A nanobody against a VapC family toxin

The starting design was a 124-residue nanobody directed at a type II toxin-antitoxin system VapC family toxin from Spirosomataceae. Every structure and binding outcome here was predicted, and none was measured. Residues are numbered sequentially along each chain, not by an antibody scheme.

Target: MIYFDTDVLINYLIEQDSVKNQKAIQLYQEASKNGVFFCSLLCLQEAAFVLARLKVSANDIKTMVDGLMTSQTVNYDVVNYRRAIELARKIGFQNINDCIHTALAETHCKELYTFNQSDFKKIQKHTQLK

Starting binder: QVQLQESGGGLVQPGGSLRLSCAASGRTLTPEVMGWFRQAPGKGREFVASIDSTGSYTDYTDSVKGRFTISRDNAKNTMYLQMNNLKPEDTATYYCARALFPDGIIEESDVDHWGQGTQVTVSS

Folding the sequences together gives this model.
């Protein structure tokens, strides 16, 4: 499974940057075709908030986040949360959401996709994810 | 809220051509599929053609293949249906439609936004 972070999902759903949008389309289509697409309820929650800020209608937001859900979509649990706290203790709690994404990806996935490589480089030193 | 406005309908003789346009408000969303449905008097609405957000994937009902071409211009957020070699059985009200994340071929139940419709009449 491949964990799609919120930024990749937003760049898939709506074009803000042409290059990132085209890359996100390619990544999503390949992952979906191969049955390895994964996102969490945290990803969908964050995406819904960002789409609302971008003035996407409430009905369209509902349809899009529902459309990204799969049978493997999960929320984090206490174990994931405790792992995320340990990551945040090392890299800073201002990054707590990225730490939660990482903890979920460690549990369910082998890879994490992001367009924010600089933000995730700090986390990469503390995880086996690619 | 997305609003869809059709234009380009009219009266034409058999064998003639028309081009329908559908102007959409707002931005293109990647999981959207746009399409055309038509409704003849006394009949249900039927699928005619669809096109995805990239323009790369199109689909047509069998009776219009080779005669109708769907296209889109995302800079203008406008979809087109070029209808060639029109036949009397093509007479209908044509509706622009939008769906997000349709399951396979776009069906009427997938549509979340409809245009007002434009009349196409093919008569000798």
């Amino acid at each position: 499974m491949i964990y799609f972070d919120t930024d990749v999902l937003i760049n898939y759903l709506i074009e803000q940057d042409s290059v990132k949008n085209q890359k996100a389309i390619q990544l999503y289509q390949e992952a979906s075709k191969n049955g390895v697409f994964f996102c969490s309820l945290l990803c969908l929650q964050e995406a819904a908030f960002v789409l609302a800020r971008l003035k996407v209608s409430a009905n369209d937001i509902k349809t899009m986040v529902d459309g990204l859900m799969t049978s493997q979509t999960v929320n984090y649990d206490v174990v994931n949360y405790r792992r995320a706290i340990e990551l945040a203790r090392k890299i800073g709690f201002q990054n707590i959401n990225d730490c939660i994404h990482t903890a979920l990806a460690e549990t369910h996935c082998k890879e994490l996709y992001t367009f924010n490589q600089s933000d995730f480089k700090k986390i990469q030193k503390h995880t086996q994810l690619k | 809220q997305v609003q869809l406005q059709e234009s380009g309908g009219g009266l034409v003789q058999p064998g003639g051509s028309l081009r329908l346009s559908c102007a959409a408000s707002g931005r293109t969303l990647t999981p959207e599929v746009m399409g055309w449905f038509r409704q003849a008097p006394g009949k249900g609405r039927e699928f005619v053609a669809s096109i995805d957000s990239t323009g790369s994937y199109t689909d047509y009902t069998d009776s219009v293949k080779g005669r109708f071409t769907i296209s889109r211009d995302n800079a203008k957020n406008t979809m087109y249906l070029q209808m060639n070699n029109l036949k009397p059985e093509d007479t209908a009200t044509y509706y622009c439609a939008r769906a997000l994340f349709p399951d396979g071929i776009i069906e009427e139940s997938d549509v979340d936004h409809w245009g007002q419709g434009t009349q196409v009449t093919v008569s000798s």

The binder sat on a largely helical surface. In CDR1, Arg27, Leu29, Thr30 and Pro31 covered a patch around target Leu13, Ile14 and Met64. In CDR3, Leu100 and Phe101 lay along the target helix running from Asp60 to Leu68. Binder Arg98 formed a salt bridge with target Asp60, which also had the like-charged binder Asp112 nearby. Each variant was compared with the parent, the best design up to that point.

The first mutation, L29I, changed a leucine resting against target Ile14, Asp60 and Met64. The target was predicted to find this variant a looser partner. No reliable pose emerged. Isoleucine is just as hydrophobic but branches nearer the backbone, so shape probably mattered here.

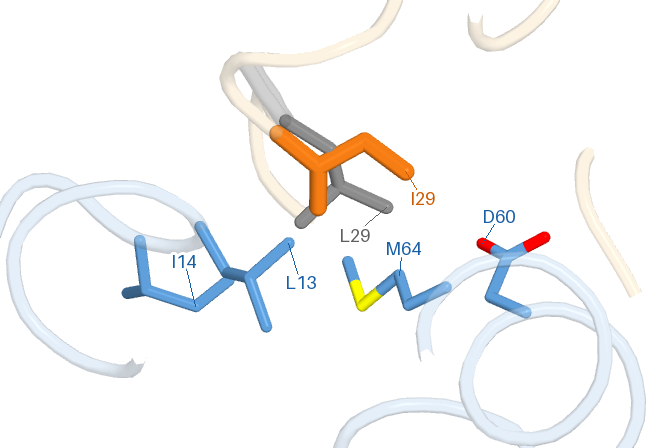
L29I beside target Leu13, Ile14, Asp60 and Met64, with the old side chain gray, the new one orange and target residues blue. Throughout, dashed lines are the polar contacts of just the one model drawn; the text counts only contacts that most of the models share.

R27S+L100A+F101E altered both loops. Arg27 had touched target Ile14 and hydrogen-bonded to the Glu15 backbone, Leu100 had met Asp60 and Thr63, and Phe101 had covered Leu13, Met64, Gly67 and Leu68. With these mutations, predicted binding weakened sharply. The binder could not be placed with confidence. Shortening side chains while putting a charge on a greasy patch was a plausible cause.

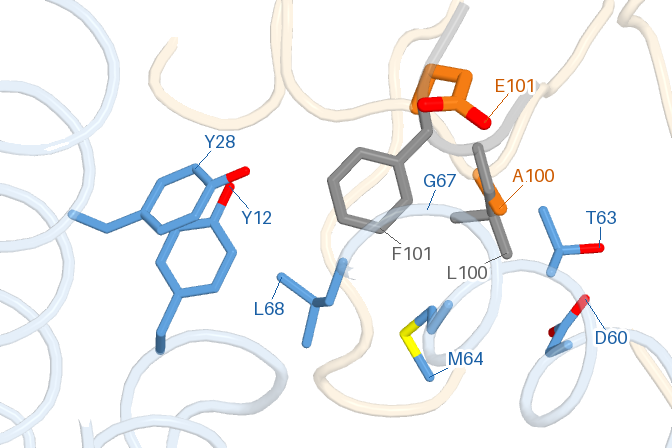
F101E and L100A overlaid on the parent's pose, near target Asp60, Thr63, Met64, Gly67 and Leu68.

F101M changed only the ring over target Leu13, Met64, Gly67 and Leu68. This variant far outperformed the parent in predicted binding and replaced it. Met101 lay against target Thr63, Met64 and Gly67, while binder Leu100 reached Met64 and Thr30 gained a hydrogen bond to target Asn21. A flexible hydrophobic chain may have followed the helix surface better than a rigid ring.

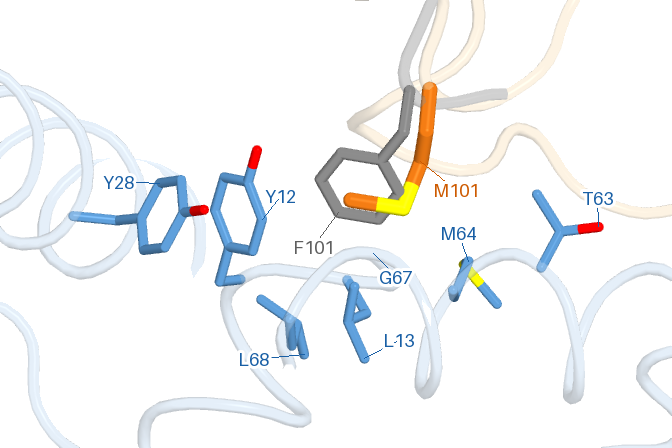
F101M among target Leu13, Thr63, Met64, Gly67 and Leu68.

I106V trimmed a CDR3 residue with no lasting target contact. Introducing it left predicted affinity about the same, and the parent was kept. Val106 also stayed clear of the target, which likely explained the indifference.

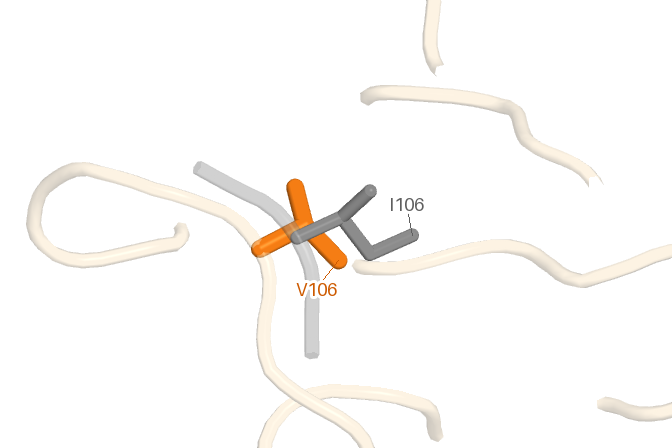
I106V, with no target residue close enough to draw.

L29V+R98Y+D112E changed the leucine that now touched target Ile14, Val56, Asp60 and Met64, along with both charged residues near Asp60. The modelled interaction was strongly disfavoured. No dependable pose was found. A smaller side chain at 29 and the loss of the salt bridge could each have hurt, and Glu112 retained the negative charge.

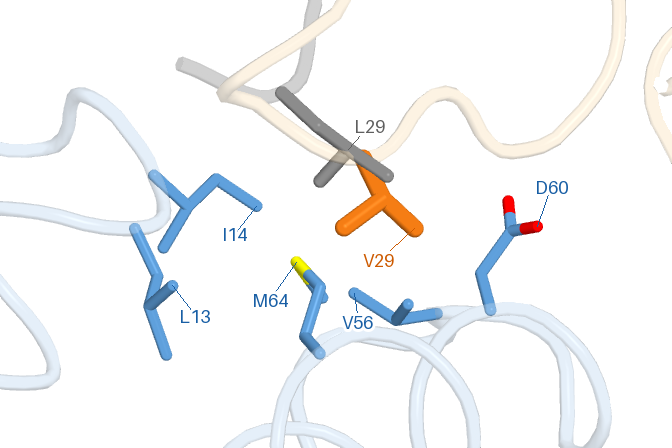
L29V overlaid on the parent's pose, near target Ile14, Val56, Asp60 and Met64.

R27S+T30W+M101F removed the arginine by target Ile14 and Glu15 and restored the ring over the Met64 helix. It also replaced Thr30, which touched target Tyr12, Leu13 and Ile25 and hydrogen-bonded to Asn21 and the Tyr12 and Leu13 backbone. The set pushed predicted binding far downward. The pose was uncertain. Tryptophan may have been too large for the threonine's niche, though undoing F101M was probably costly too.

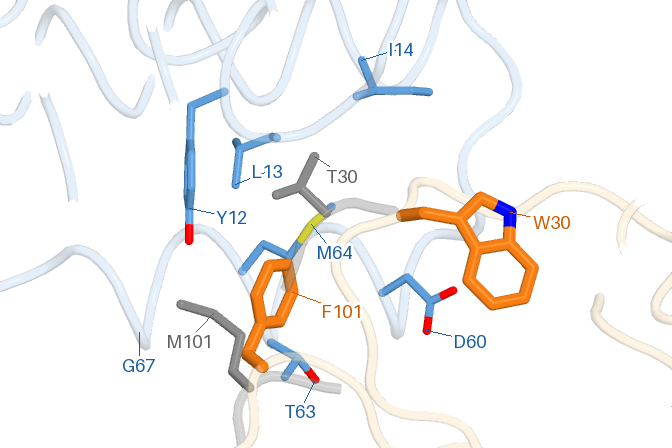
T30W and M101F overlaid on the parent's pose, near target Tyr12, Leu13, Thr63, Met64 and Gly67.

L29W+T30V changed the neighbouring residues that spanned target Tyr12 to Ile14 and reached Ile25 and Met64. The target was expected to find this a much looser partner. Its placement was unreliable. Tryptophan could have crowded the site, and valine, although similar in shape to threonine, has no hydroxyl for hydrogen bonding.

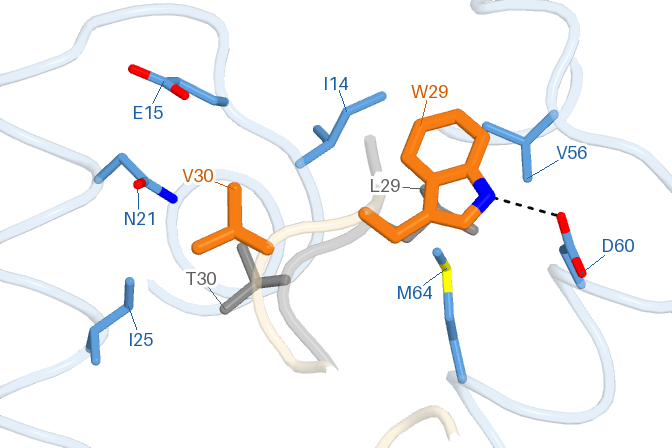
T30V and L29W with target Ile14, Asn21, Ile25, Val56, Asp60 and Met64.

R27Y+E107K replaced the arginine beside target Ile14 and Glu15 and reversed a CDR3 charge that had no steady target contact. With this pair, predicted binding improved, and the variant became the parent. Tyr27 lay against target Val56 and Asp60 and hydrogen-bonded to Asp60 and to Ser57, including its backbone. Lys107 stayed off the target. The contacts suggested that tyrosine supplied the gain, but a longer-range charge effect was not excluded.

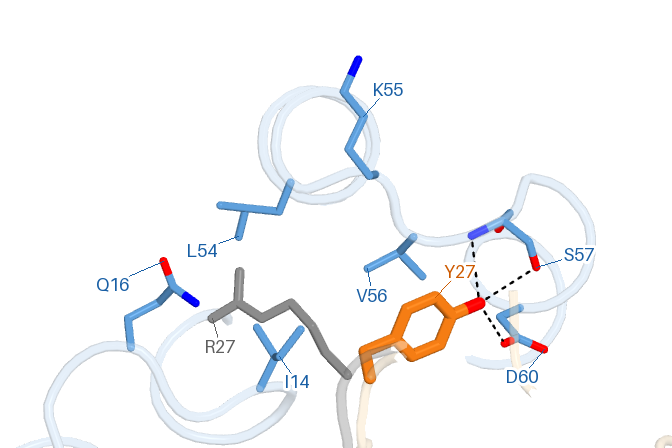
R27Y near target Ile14, Lys55, Val56, Ser57 and Asp60.

Y27F+L29I+L100I took the hydroxyl from the tyrosine at target Ser57 and Asp60 and reshaped the leucines flanking Asp60 and Met64. This binder fell far short of the parent in predicted binding. No convincing pose resulted. L29I had already been unfavourable alone, and lost hydrogen bonds may have added to the cost.

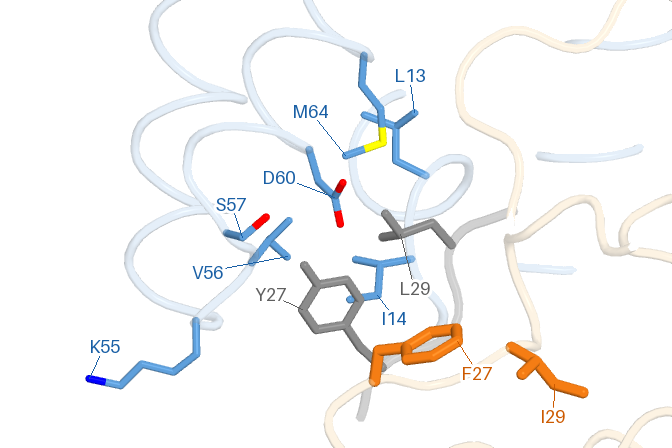
Y27F and L29I overlaid on the parent's pose, near target Ile14, Val56, Ser57, Asp60 and Met64.

I106V was tried on the new parent, where Ile106 still had no persistent target contact. Introducing it kept predicted affinity roughly level, so the parent stood. The valine again remained outside the interface.

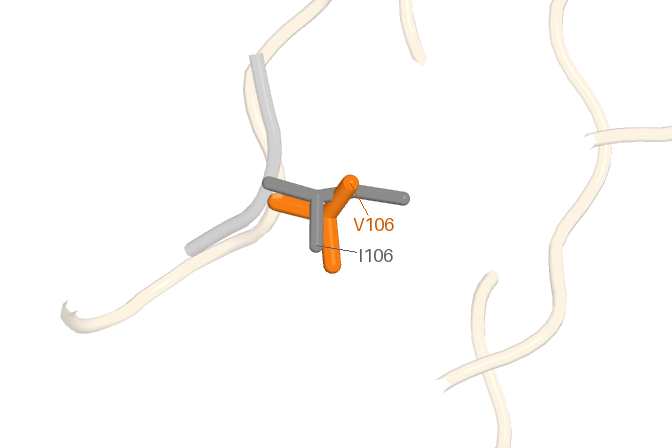
I106V, with no target residue within drawing range.

Y27V+T30V+Y57F removed hydroxyls from Tyr27 at target Ser57 and Asp60, Thr30 at target Tyr12 and Leu13, and the CDR2 residue Tyr57, which grazed target Gln29. Interaction was predicted to be heavily disfavoured. The complex had no trustworthy pose. The CDR1 mutations seemed the likelier cause, since those residues had supplied hydrogen bonds.

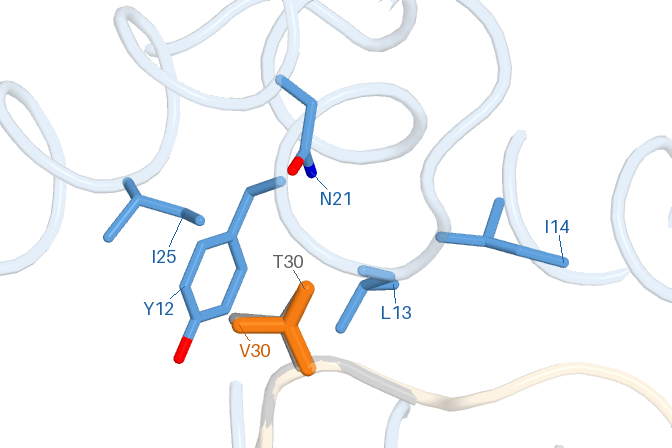
T30V among target Tyr12, Leu13, Ile14, Asn21 and Ile25.

L29I+M101F changed the leucine between target Ile14 and Met64 and the methionine now resting on Met64, Gly67 and Leu68. The pair drove computed binding steeply downward. The pose was again unresolved. The result agreed with the earlier single comparisons, which had preferred Leu29 and Met101.

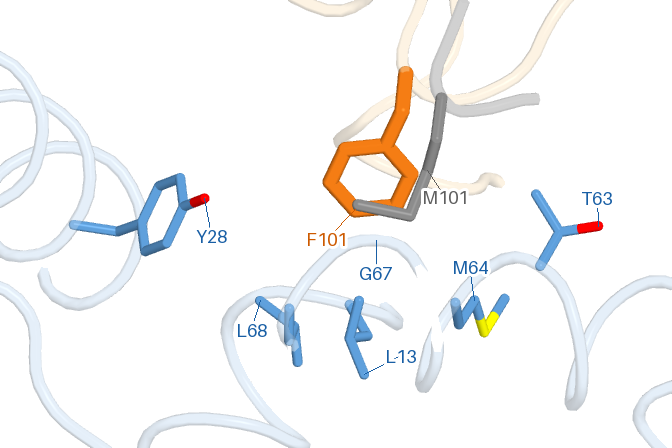
M101F near target Leu13, Thr63, Met64, Gly67 and Leu68.

T28K+Y57W changed binder Thr28, which brushed target Ile14, and binder Tyr57, which brushed target Gln29. The target was predicted to find this an essentially unchanged partner, and the parent remained. Lys28 only skimmed target Ile14 and Glu15, and Trp57 made no stable contact. Both positions appeared peripheral enough to accept larger side chains.

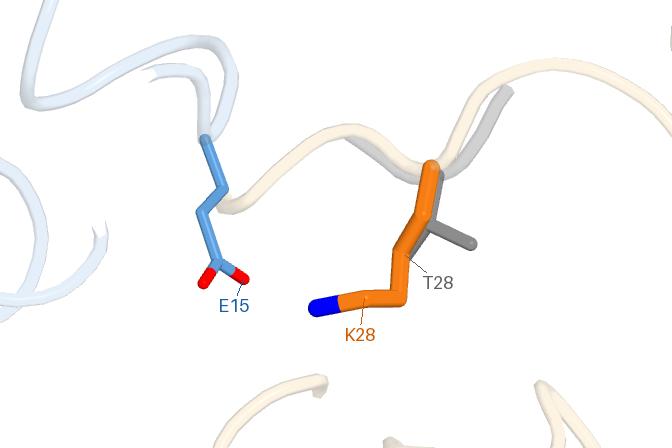
T28K beside target Glu15.

Y27F alone removed just the hydroxyl of the tyrosine engaging target Val56, Ser57 and Asp60. With it, predicted binding weakened greatly. Phe27 lost those contacts and settled against target Ile14. Binder Thr28 gained a backbone hydrogen bond to target Glu15, but Leu29 lost target Val56 and Met101 lost Leu68. The hydroxyl apparently held the ring in place and helped seat the wider interface.

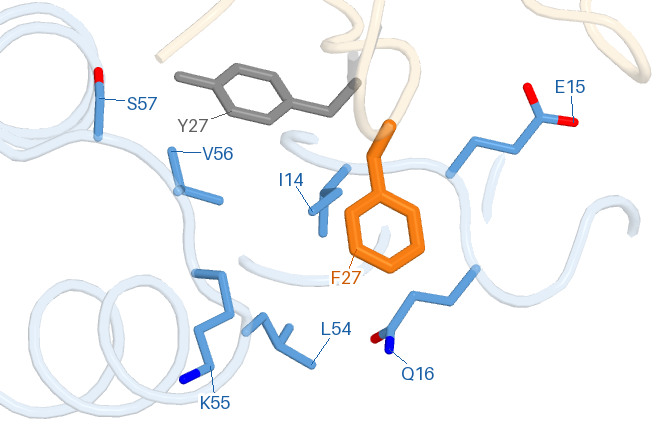
Y27F with target Ile14, Glu15, Val56 and Ser57.

T28I+Y57R+I106V changed the residues lightly touching target Ile14 and Gln29, plus the noncontacting Ile106. The variant outperformed the parent in predicted binding and took its place. Ile28 only grazed target Leu13 and Ile14, while Arg57 and Val106 had no steady target contact. The contacts did not explain the gain, and no single mutation could be credited.

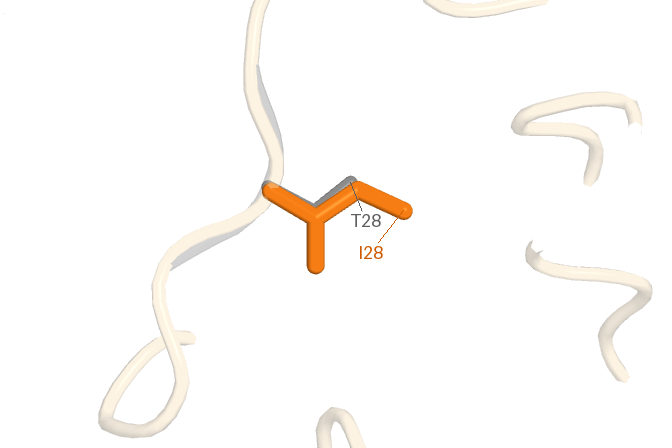
T28I, with no target residue near enough to draw.

Y27D+T54A replaced the tyrosine at target Val56, Ser57 and Asp60 and shortened binder Thr54, which leaned on target Ile25. Introducing the pair lowered predicted affinity substantially. No pose could be trusted. Aspartate lacked the ring's reach and may have repelled target Asp60, while alanine offered Ile25 less surface.

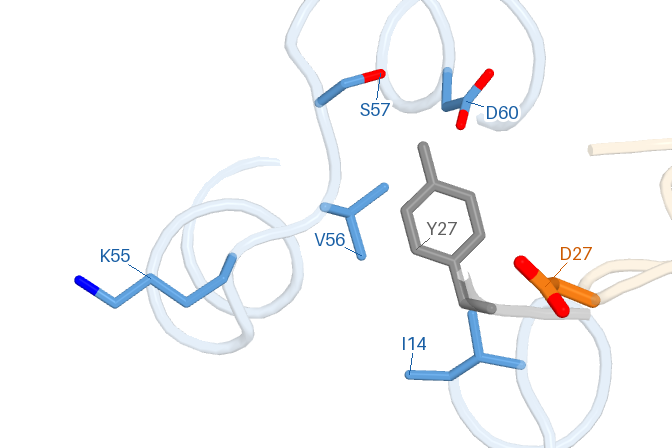
Y27D near target Ile14, Val56, Ser57 and Asp60.

P31F+T54L+M101I changed Pro31 at target Leu13 and Met64, Thr54 at Ile25, and Met101 at Met64, Gly67 and Leu68. The computed interaction was strongly disfavoured. Phe31 added target Tyr12 to the proline's contacts and Leu54 kept Ile25, but Ile101 had no lasting hold. Binder Ile28 gained a backbone hydrogen bond to target Glu15, while Tyr27 lost a hydrogen bond to Ser57 and its packing against Asp60, and Leu100 lost Met64. The added bulk or the branched residue at 101 may have shifted the binder.

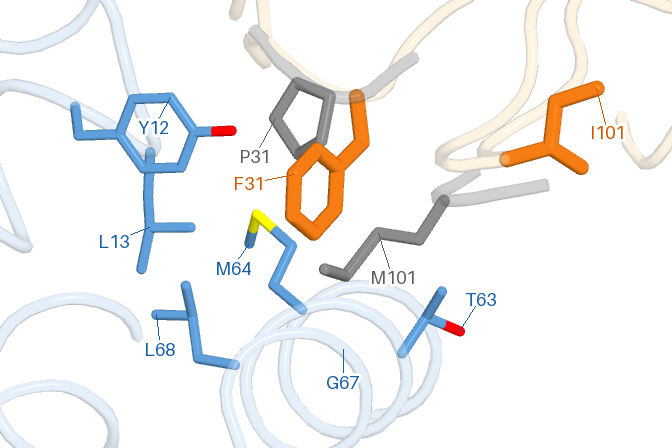
P31F and M101I with target Tyr12, Leu13, Met64, Gly67 and Leu68.

The best design overall carried R27Y+T28I+Y57R+F101M+I106V+E107K. It was predicted to bind far better than the start, with moderate confidence in its interface.

Final binder: QVQLQESGGGLVQPGGSLRLSCAASGYILTPEVMGWFRQAPGKGREFVASIDSTGSRTDYTDSVKGRFTISRDNAKNTMYLQMNNLKPEDTATYYCARALMPDGIVKESDVDHWGQGTQVTVSS

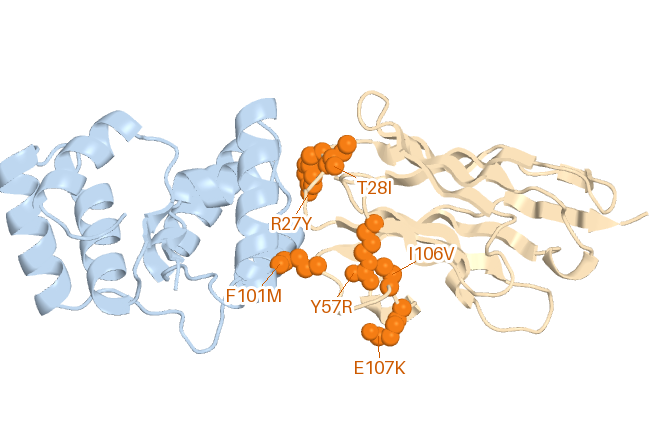
The final complex, with the target pale blue, the binder pale orange and side chains that differ from the start as orange spheres.

For this target, the predictions favoured a close hydrophobic fit around Leu13, Ile14 and Met64, edged by hydrogen bonds. The clearest binder preferences were tyrosine at 27, with its hydroxyl available to target Ser57 and Asp60, leucine over isoleucine at 29, and flexible methionine over phenylalanine at 101. The best design also kept Thr30 bonded to the backbone of target Tyr12 and Leu13, compact Pro31 and Thr54 against the hydrophobic patch, Leu100 along the helix, and Arg98 paired with target Asp60. These were only mutated in combinations, so their individual importance was less certain. Binder positions 28, 57, 106 and 107 tolerated change. The predictions argued against removing the Tyr27 hydroxyl and, more tentatively, against bulky rings at 29 to 31, beta-branched replacements at 29, 100 or 101, and acidic side chains at 27 or 101.